Engineer: The target is a DUF3892 domain-containing protein from a Chloroflexota bacterium.

Target sequence: MEAGRATPSETMRQSIRVECIVRTDRVSPHYRIRAIGGRSREGEPWRLSEEAAIAAIENERATFYVEWPKGRRLDIVVGQGLGKTYLKAERDGESPETLLGLPDCG

Starting antibody Fv, numbered sequentially along each chain: VH: EVQLLESGGGLVQPGGSLRLSCAASGFTFSSIPMAWVRQAPGKGLEWVSRINANGNKIHYADSVKGRFTISRDNSKNTLYLQMNSLRAEDTAVYYCAGEVLLQGPGGPININSAILHWGQGTLVTVSS VL: DIQMTQSPSSLSASVGDRVTITCRASQSVDDDLAWYQQKPGKAPKLLIYKASNLQTGVPSRFSGSGSGTEFSLTISGLQPDDFATYYCQQLFRLPFTFGQGTKVEIK

Structure prediction before any mutation:
């Protein structure tokens, strides 16, 4: 029997929890995040490059957030500085300190 | 059943104006970004303009910027393209296009957009 | 703007052939790439989204691959219904540009 076709599913914009980051060794904090990551509802680890996450936010395909142990949420937004777009939490100043405080994705 | 029905095309002289409309049905119009894609006779597809779901983010191809205005009326399920200062190179079939979010295997991170909904197109001819 | 270049511009093939169309982006578009089929006088039809996922109703002889800057659409066992023009489109960064198209003709 011929292999079945993929079954894509129209969906709505998802809000995705970020639990970890992949770091660069760059000095500037605007360049220090290579990727964000976490686990799916099924427990599978995922990663997304900073550039792909920015594209997803700007094209309104997904939103991302950080959640603290007490249940506080901060949305992740796109910041602009020194000719670079980068990810930061909505309460952060110019440096993405909330994201830089997350564990490494491993 | 999803339908996108374009109208408003026709023959117009250079420097003239036309307003295209696209009536949408069979999906939640207000929840997806919409675009115009054109195709000159015998040529490929060219992205023209995009408007996001609530209408507050708008983008144009450089070739039409300043001359074309995209808009939408979510209460009427209708997309518009106002075309001013038309040139011969604007001659094309204009397609109304709906961008949907599609989820692939592997959960929410594997969501992406594609143009799933296409109208039949309306022909704009710019000629003296 | 990100330029998308398809190769070849046209090809001739016989029913049953395996054909591969490539699409190259001028900068990385991750896997935010779609493939469309268009027959004369018709609107384009979505085949592949996110580089490799088949849209509902698309035969399994179609497959997509690639990421970053290099992408392929492959038709394994070409059928008469597959003679058409194929377009890639990046949906990574506005403007969401198309490739110039690849016409697949009967040999």
């Amino acid at each position: 029997m011929e292999a079945g076709r993929a079954t894509p599913s129209e969906t709505m914009r998802q809000s995705i929890r970020v639990e970890c980051i992949v770091r660069t060794d760059r000095v500037s904090p605007h360049y220090r995040i290579r990727a964000i990551g976490g686990r799916s509802r099924e427990g599978e680890p995922w990663r997304l490059s900073e550039e792909a996450a920015i594209a997803a936010i700007e094209n309104e395909r997904a939103t991302f957030y950080v959640e603290w142990p007490k249940g506080r949420r901060l949305d992740i937004v796109v910041g602009q500085g020194l000719g670079k777009t980068y990810l930061k939490a909505e309460r952060d100043g110019e440096s993405p300190e909330t994201l830089l405080g997350l564990p490494d994705c491993g | 059943e999803v339908q996108l029905l374009e109208s408003g095309g026709g023959l117009v002289q250079p420097g003239g104006s036309l307003r295209l409309s696209c009536a949408a049905s069979g999906f939640t119009f207000s929840s997806i970004p919409m675009a115009w894609v054109r195709q000159a006779p015998g040529k490929g597809l060219e992205w023209v303009s995009r408007i996001n779901a609530n209408g507050n983010k708008i983008h144009y191809a450089d070739s039409v910027k300043g001359r074309f205005t995209i808009s939408r009326d979510n209460s009427k399920n209708t997309l518009y393209l106002q075309m001013n200062s038309l040139r011969a190179e604007d001659t094309a079939v204009y397609y109304c296009a709906g961008e949907v979010l599609l989820q692939g295997p592997g959960g929410p991170i594997n969501i992406n957009s594609a143009i799933l909904h296409w109208g039949q197109g309306t022909l704009v001819t710019v000629s003296s | 703007d990100i330029q998308m270049t398809q190769s070849p511009s046209s090809l001739s093939a016989s029913v049953g052939d395996r054909v591969t169309i490539t699409c190259r982006a001028s900068q990385s578009v991750d896997d935010d790439l779609a493939w469309y089929q268009q027959k004369p006088g018709k609107a384009p039809k979505l085949l592949i989204y996110k580089a490799s996922n088949l849209q509902t109703g698309v035969p399994s002889r179609f497959s997509g691959s690639g990421s970053g800057t290099e992408f392929s659409l492959t038709i394994s066992g070409l059928q008469p219904d597959d003679f058409a023009t194929y377009y890639c489109q990046q949906l990574f960064r506005l403007p969401f540009t198309f490739g110039q198209g690849t016409k697949v003709e009967i040999k």

Analyst: All structures and binding effects here are computed, not measured, and may be mistaken.

Engineer: With the starting design as the template, is a candidate with heavy A53S and light Y49L likely to gain or lose affinity?

Analyst: It is predicted to lose a great deal, and no reliable pose emerges. Neither heavy Ala53 in CDR-H2 nor light framework Tyr49 holds a steady target contact in the template, so contacts don't explain the loss.

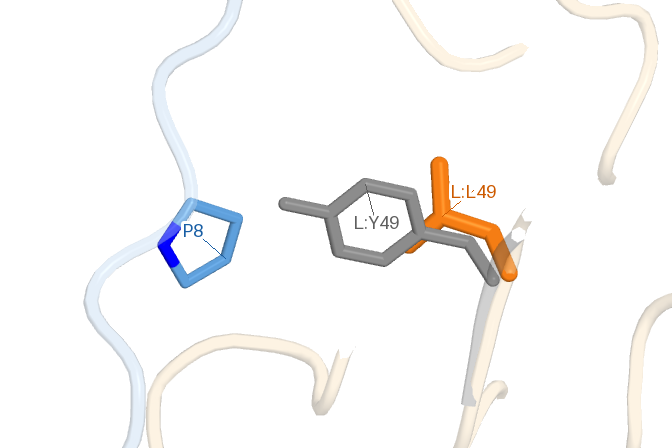
Light Y49L near target Pro8, overlaid on the template's pose, with the old side chain gray, the new one orange and target residues blue. Each close-up shows one of several predicted models, with close polar atoms joined by dashes; the discussion ignores those that don't recur across predictions.

Engineer: Does heavy N54D strengthen binding?

Analyst: No, predicted binding stays about the same. Neither Asn nor Asp at this CDR-H2 position engages the target, so the added charge seems to have no partner. The template stays.

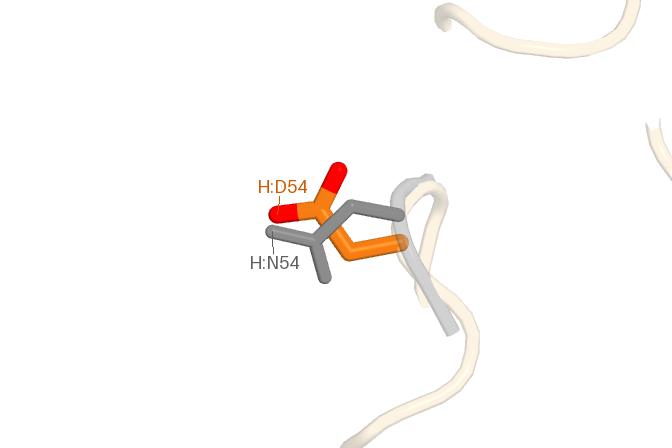
Heavy N54D, with no target residue close enough to draw.

Engineer: Can heavy V100L out-bind the template?

Analyst: No, it is predicted to fall far short. Heavy Val100 in CDR-H3 only grazes target Glu10, and with Leu the complex has no dependable pose. The longer side chain may disturb the loop's shape.

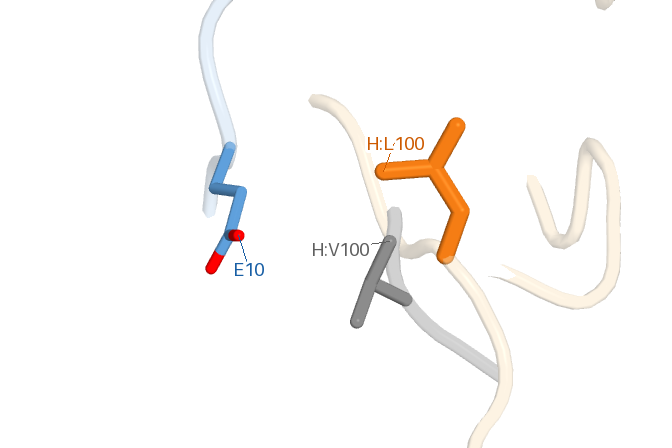
Heavy V100L beside target Glu10, overlaid on the template's pose.

Engineer: Are heavy L101Y and N112G together likely to raise or lower affinity?

Analyst: They are expected to lower it sharply, leaving the pose uncertain. In the template's CDR-H3, Leu101 pairs backbones with target Thr11 and rests against Thr11, Met12, Arg13 and Arg61, while heavy Asn112 hydrogen-bonds to target Arg61. Tyr may crowd that spot and Gly cannot make a side-chain bond, but either edit could be responsible.

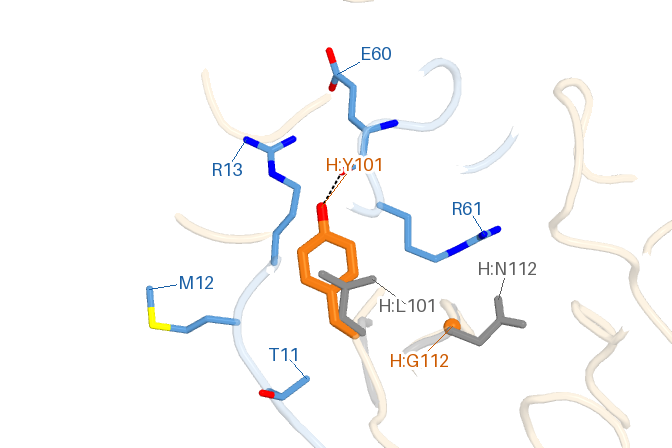
Heavy L101Y and N112G with target Thr11, Met12, Arg13, Glu60 and Arg61.

Engineer: Do heavy P33F and A53E strengthen binding?

Analyst: Yes, predicted binding is stronger. Neither original residue steadily touches the target. Now Phe33 in CDR-H1 lies against target Glu60, and Glu53 in CDR-H2 forms a salt bridge with target Arg13. Heavy Arg50 also gains a hydrogen bond to the target's Asn59 backbone, though heavy Asn112 and Ser113 lose theirs to Arg61. Added packing and charge pairing plausibly outweigh the losses, but the edits share the credit. This candidate becomes the template.

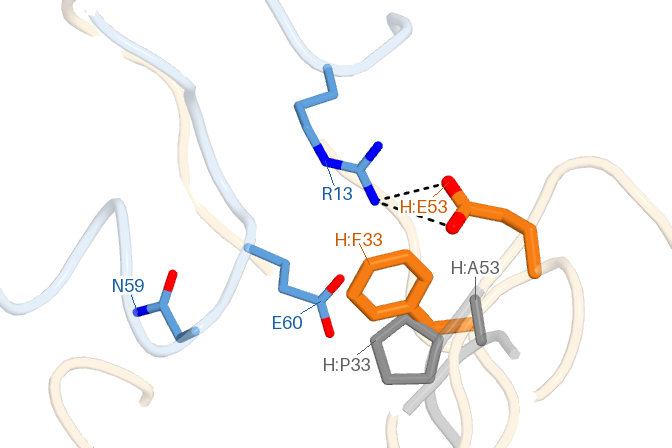
Heavy P33F and A53E with target Arg13, Asn59 and Glu60.

Engineer: Can heavy G104P with light N53S out-bind the new template?

Analyst: Yes, it is predicted to. Neither site, in CDR-H3 and CDR-L2 respectively, contacts the target steadily before or after. The pose shifts, taking heavy Ile111 off target Gln14 and onto Leu48 and Ala56, a better chemical match for a hydrocarbon side chain. Proline may stiffen the loop helpfully, though its effect isn't isolated. Both edits carry forward.

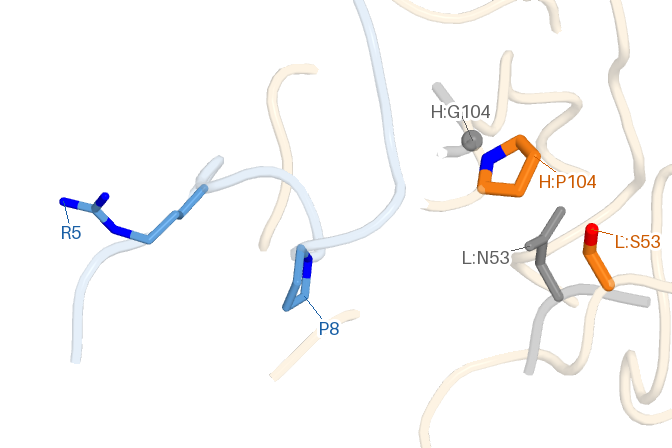
Heavy G104P and light N53S with target Arg5 and Pro8.

Engineer: Is heavy I58K likely to gain or lose affinity?

Analyst: Likely neither; predicted affinity holds. This CDR-H2 position stays clear of the target as Ile or Lys. Heavy Leu102 slips off target Ser9 at no evident cost, and the template is unchanged.

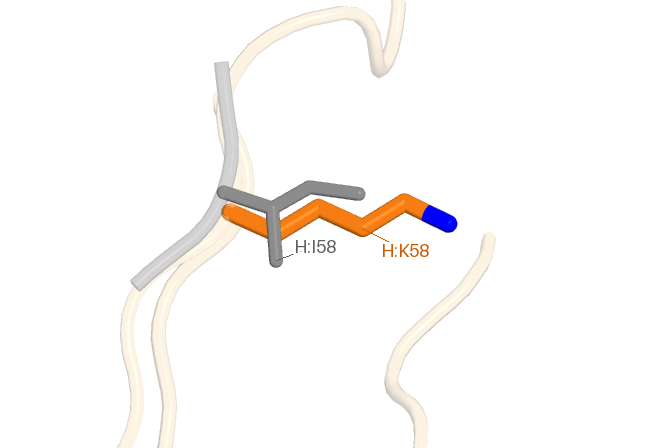
Heavy I58K, with no target residue near enough to show.

Engineer: Do heavy L101Y and S113R tighten binding?

Analyst: No, modelled binding gets much weaker. Tyr101 still lies against target Arg13 and Arg61 and bonds to the Arg61 backbone, but loses Leu's backbone pairing with Thr11. Heavy Ser113, also in CDR-H3, again hydrogen-bonds to target Arg61 in this template; Arg drops that bond and brings a like charge. The pose moves, and heavy Asn52 loses its bond to target Glu60. Either larger side chain could be displacing the loop.

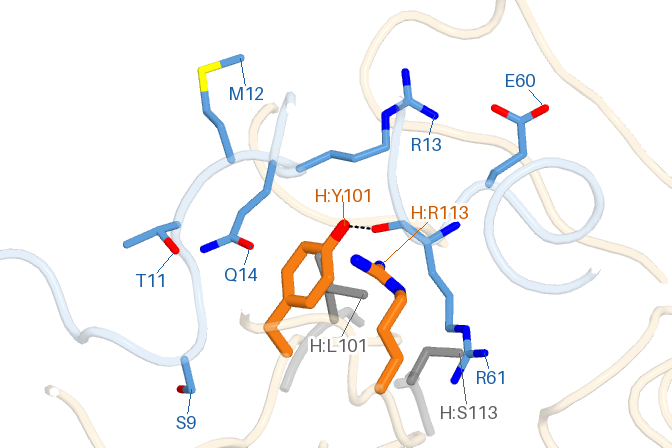
Heavy L101Y and S113R with target Ser9, Thr11, Met12, Arg13, Gln14, Glu60 and Arg61.

Engineer: Can heavy E99Y with L101S beat the template?

Analyst: No, it is predicted to bind far more weakly, with no trustworthy pose. Heavy Glu99 in CDR-H3 only brushes target Arg61, but Tyr removes a negative charge near it. Ser101 offers little of the surface Leu lays against target Arg13 and Arg61. Either loss could matter.

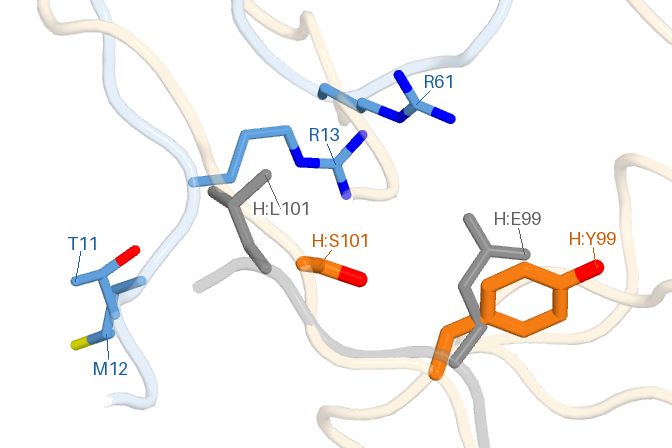
Heavy E99Y and L101S with target Thr11, Met12, Arg13 and Arg61, overlaid on the template's pose.

Engineer: Is heavy G107S likely to gain or lose affinity?

Analyst: It is predicted to gain. Neither Gly nor Ser makes a steady target contact here, so contacts offer no explanation. Ser allows fewer backbone conformations and may steady CDR-H3. This candidate becomes the template.

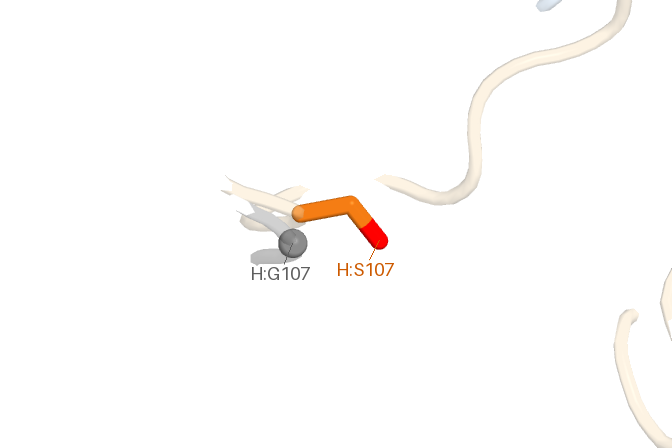
Heavy G107S, with no target residue within drawing range.

Engineer: Do heavy E53N and K57Y strengthen binding?

Analyst: No, predicted binding weakens greatly. Asn53 gives up the salt bridge with target Arg13 and only skims Met12. Tyr57, also in CDR-H2, keeps Lys's contact with target Glu60 and adds packing and a hydrogen bond at Glu58. But the pose shifts, and heavy Leu101 loses its backbone bond to target Thr11. The new contacts apparently cannot compensate, whichever edit is responsible.

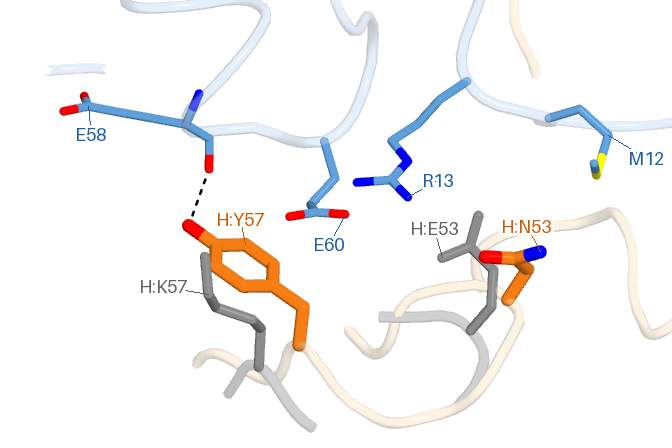
Heavy E53N and K57Y with target Met12, Arg13, Glu58 and Glu60.

Engineer: Can heavy F27P with S113N out-bind the template?

Analyst: No, it falls far short in the prediction. Asn113 touches and hydrogen-bonds to target Arg61 as Ser does, and heavy position 27 stays off the target, so their contacts don't explain it. The pose does shift. Proline might distort CDR-H1, or Asn might be too large.

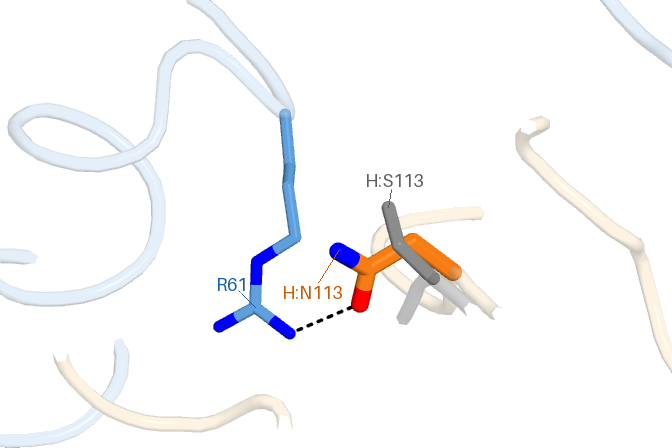
Heavy S113N beside target Arg61.

Engineer: Would heavy F27Y with I109L gain or lose affinity?

Analyst: Probably neither; computed affinity is about level. Tyr27, like Phe, makes no steady contact. Leu109 in CDR-H3 keeps Ile's packing against target Ile16 and Trp46 and adds Leu48, while heavy Lys57 gains a salt bridge with target Glu60. The greasy patch seems to accept either side chain, and the template stays.

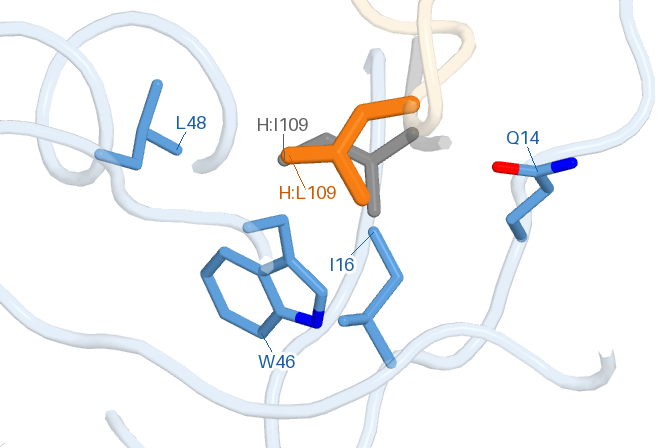
Heavy I109L with target Gln14, Ile16, Trp46 and Leu48.

Engineer: Does heavy N110L strengthen binding?

Analyst: No, predicted binding gets weaker. Heavy Asn110 in CDR-H3 hydrogen-bonds to target Thr11 and, through its backbone, to Gln14. Leu keeps the Gln14 bond and adds packing there, but loses the Thr11 bond. The pose shifts, and heavy Val100, Leu101 and Leu102 lose contacts along target Ser9 to Thr11. The amide probably helps hold that stretch against the loop.

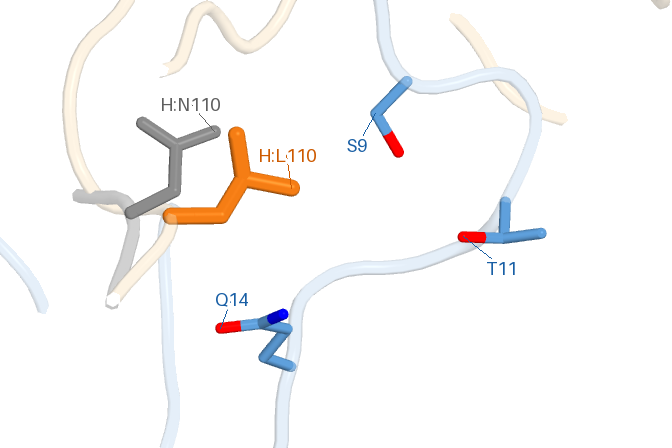
Heavy N110L with target Ser9, Thr11 and Gln14.

Engineer: Can heavy S113K alone out-bind the template?

Analyst: No, it is expected to fall well short. Lys still touches target Arg61 but loses Ser's hydrogen bond. As the pose moves, heavy Leu101 leaves target Arg61 and heavy Ile111 leaves Ala56. The Arg, Asn and Lys candidates all fare badly, which suggests limited room, though only Lys is isolated. Charge repulsion may add to the cost for Lys and Arg.

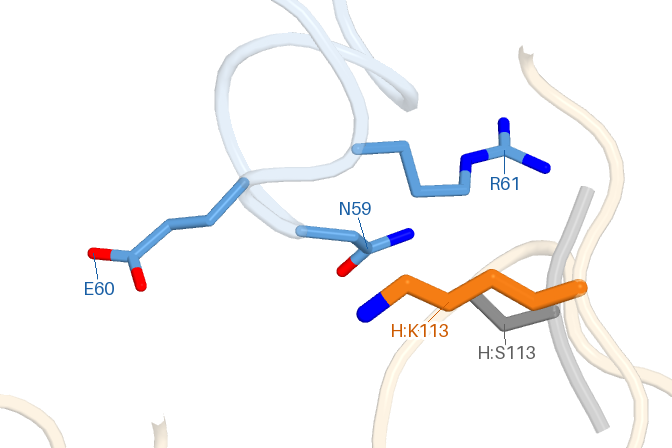
Heavy S113K with target Asn59, Glu60 and Arg61.

Engineer: Is light F92W likely to gain or lose affinity?

Analyst: The prediction is a loss. Phe and Trp in CDR-L3 both cover target Glu51, Ala52 and Ala55 on a helix, and both bond through their backbone to Asn59. Heavy Leu102 leaves target Ser9, but that also happens harmlessly with heavy I58K. The larger ring may fit less well, though the contacts don't show why.

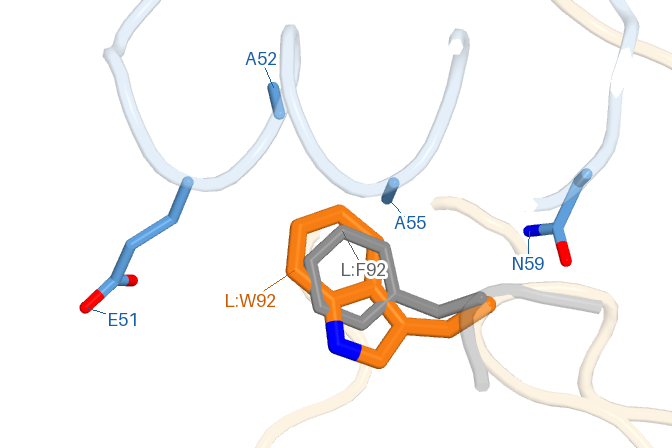
Light F92W with target Glu51, Ala52, Ala55 and Asn59.

Engineer: Does light L91T strengthen binding?

Analyst: No, modelled binding is far weaker. This CDR-L3 residue keeps its backbone hydrogen bond to target Arg61, and light Arg93 even gains a salt bridge with target Glu58. The contact changes don't account for so large a drop. Leu's side chain may support the surrounding loops in a way the smaller, polar Thr cannot.

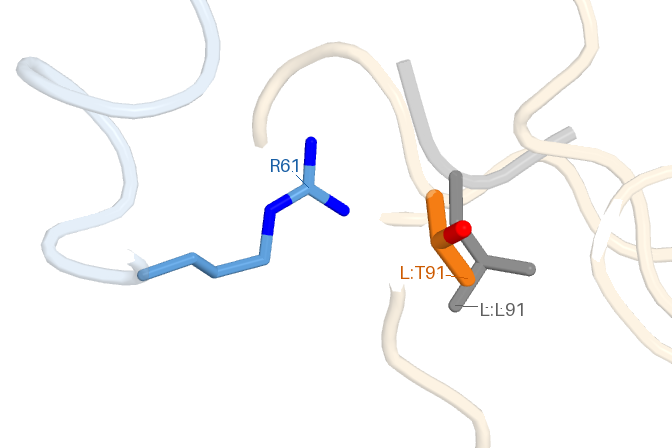
Light L91T beside target Arg61.

Engineer: Which design comes out best overall?

Analyst: The template carrying heavy P33F, A53E, G104P and G107S with light N53S. It has a confidently modelled interface and is predicted to bind far better than the start.

Its sequence: VH: EVQLLESGGGLVQPGGSLRLSCAASGFTFSSIFMAWVRQAPGKGLEWVSRINENGNKIHYADSVKGRFTISRDNSKNTLYLQMNSLRAEDTAVYYCAGEVLLQPPGSPININSAILHWGQGTLVTVSS VL: DIQMTQSPSSLSASVGDRVTITCRASQSVDDDLAWYQQKPGKAPKLLIYKASSLQTGVPSRFSGSGSGTEFSLTISGLQPDDFATYYCQQLFRLPFTFGQGTKVEIK

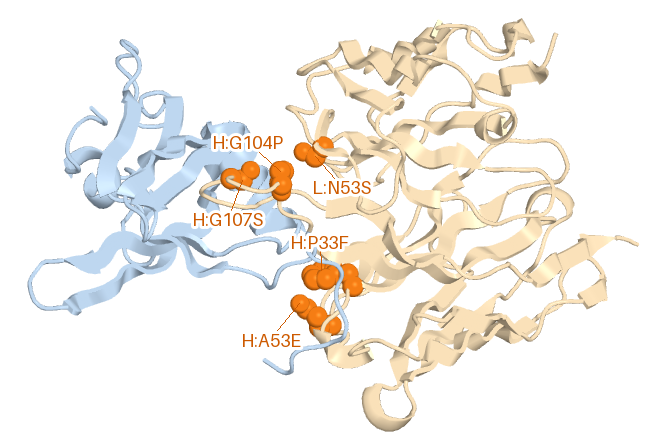
The whole final complex, target pale blue and binder pale orange, with side chains that differ from the start as orange spheres.

Engineer: What does this target want from a binder?

Analyst: The predictions favor a CDR-H3 that lies along target Ser9 to Gln14, with backbone bonds from heavy Leu101 and Gln103 and a polar amide at heavy 110. They favor aliphatic side chains at heavy 109 and 111 for the patch around target Ile16, Trp46, Leu48 and Ala56. Target Arg61 suits a small hydrogen-bonding Ser at heavy 113, with light Asp32 supplying the opposite charge. Heavy Phe33 and Glu53 are favored as a pair, meeting target Glu60 and Arg13, and light Phe92 suits the helix. Replacing heavy Gly104 and Gly107 accompanies predicted gains, perhaps by restraining the loop.

The predictions disfavor larger side chains at heavy 100, heavy 113 and light 92, Leu at heavy 110, and Thr at light 91. Every candidate replacing heavy Leu101 also fares badly, though always alongside another edit. Extra contacts alone are no guide, especially when they come at the cost of the backbone bond to target Thr11.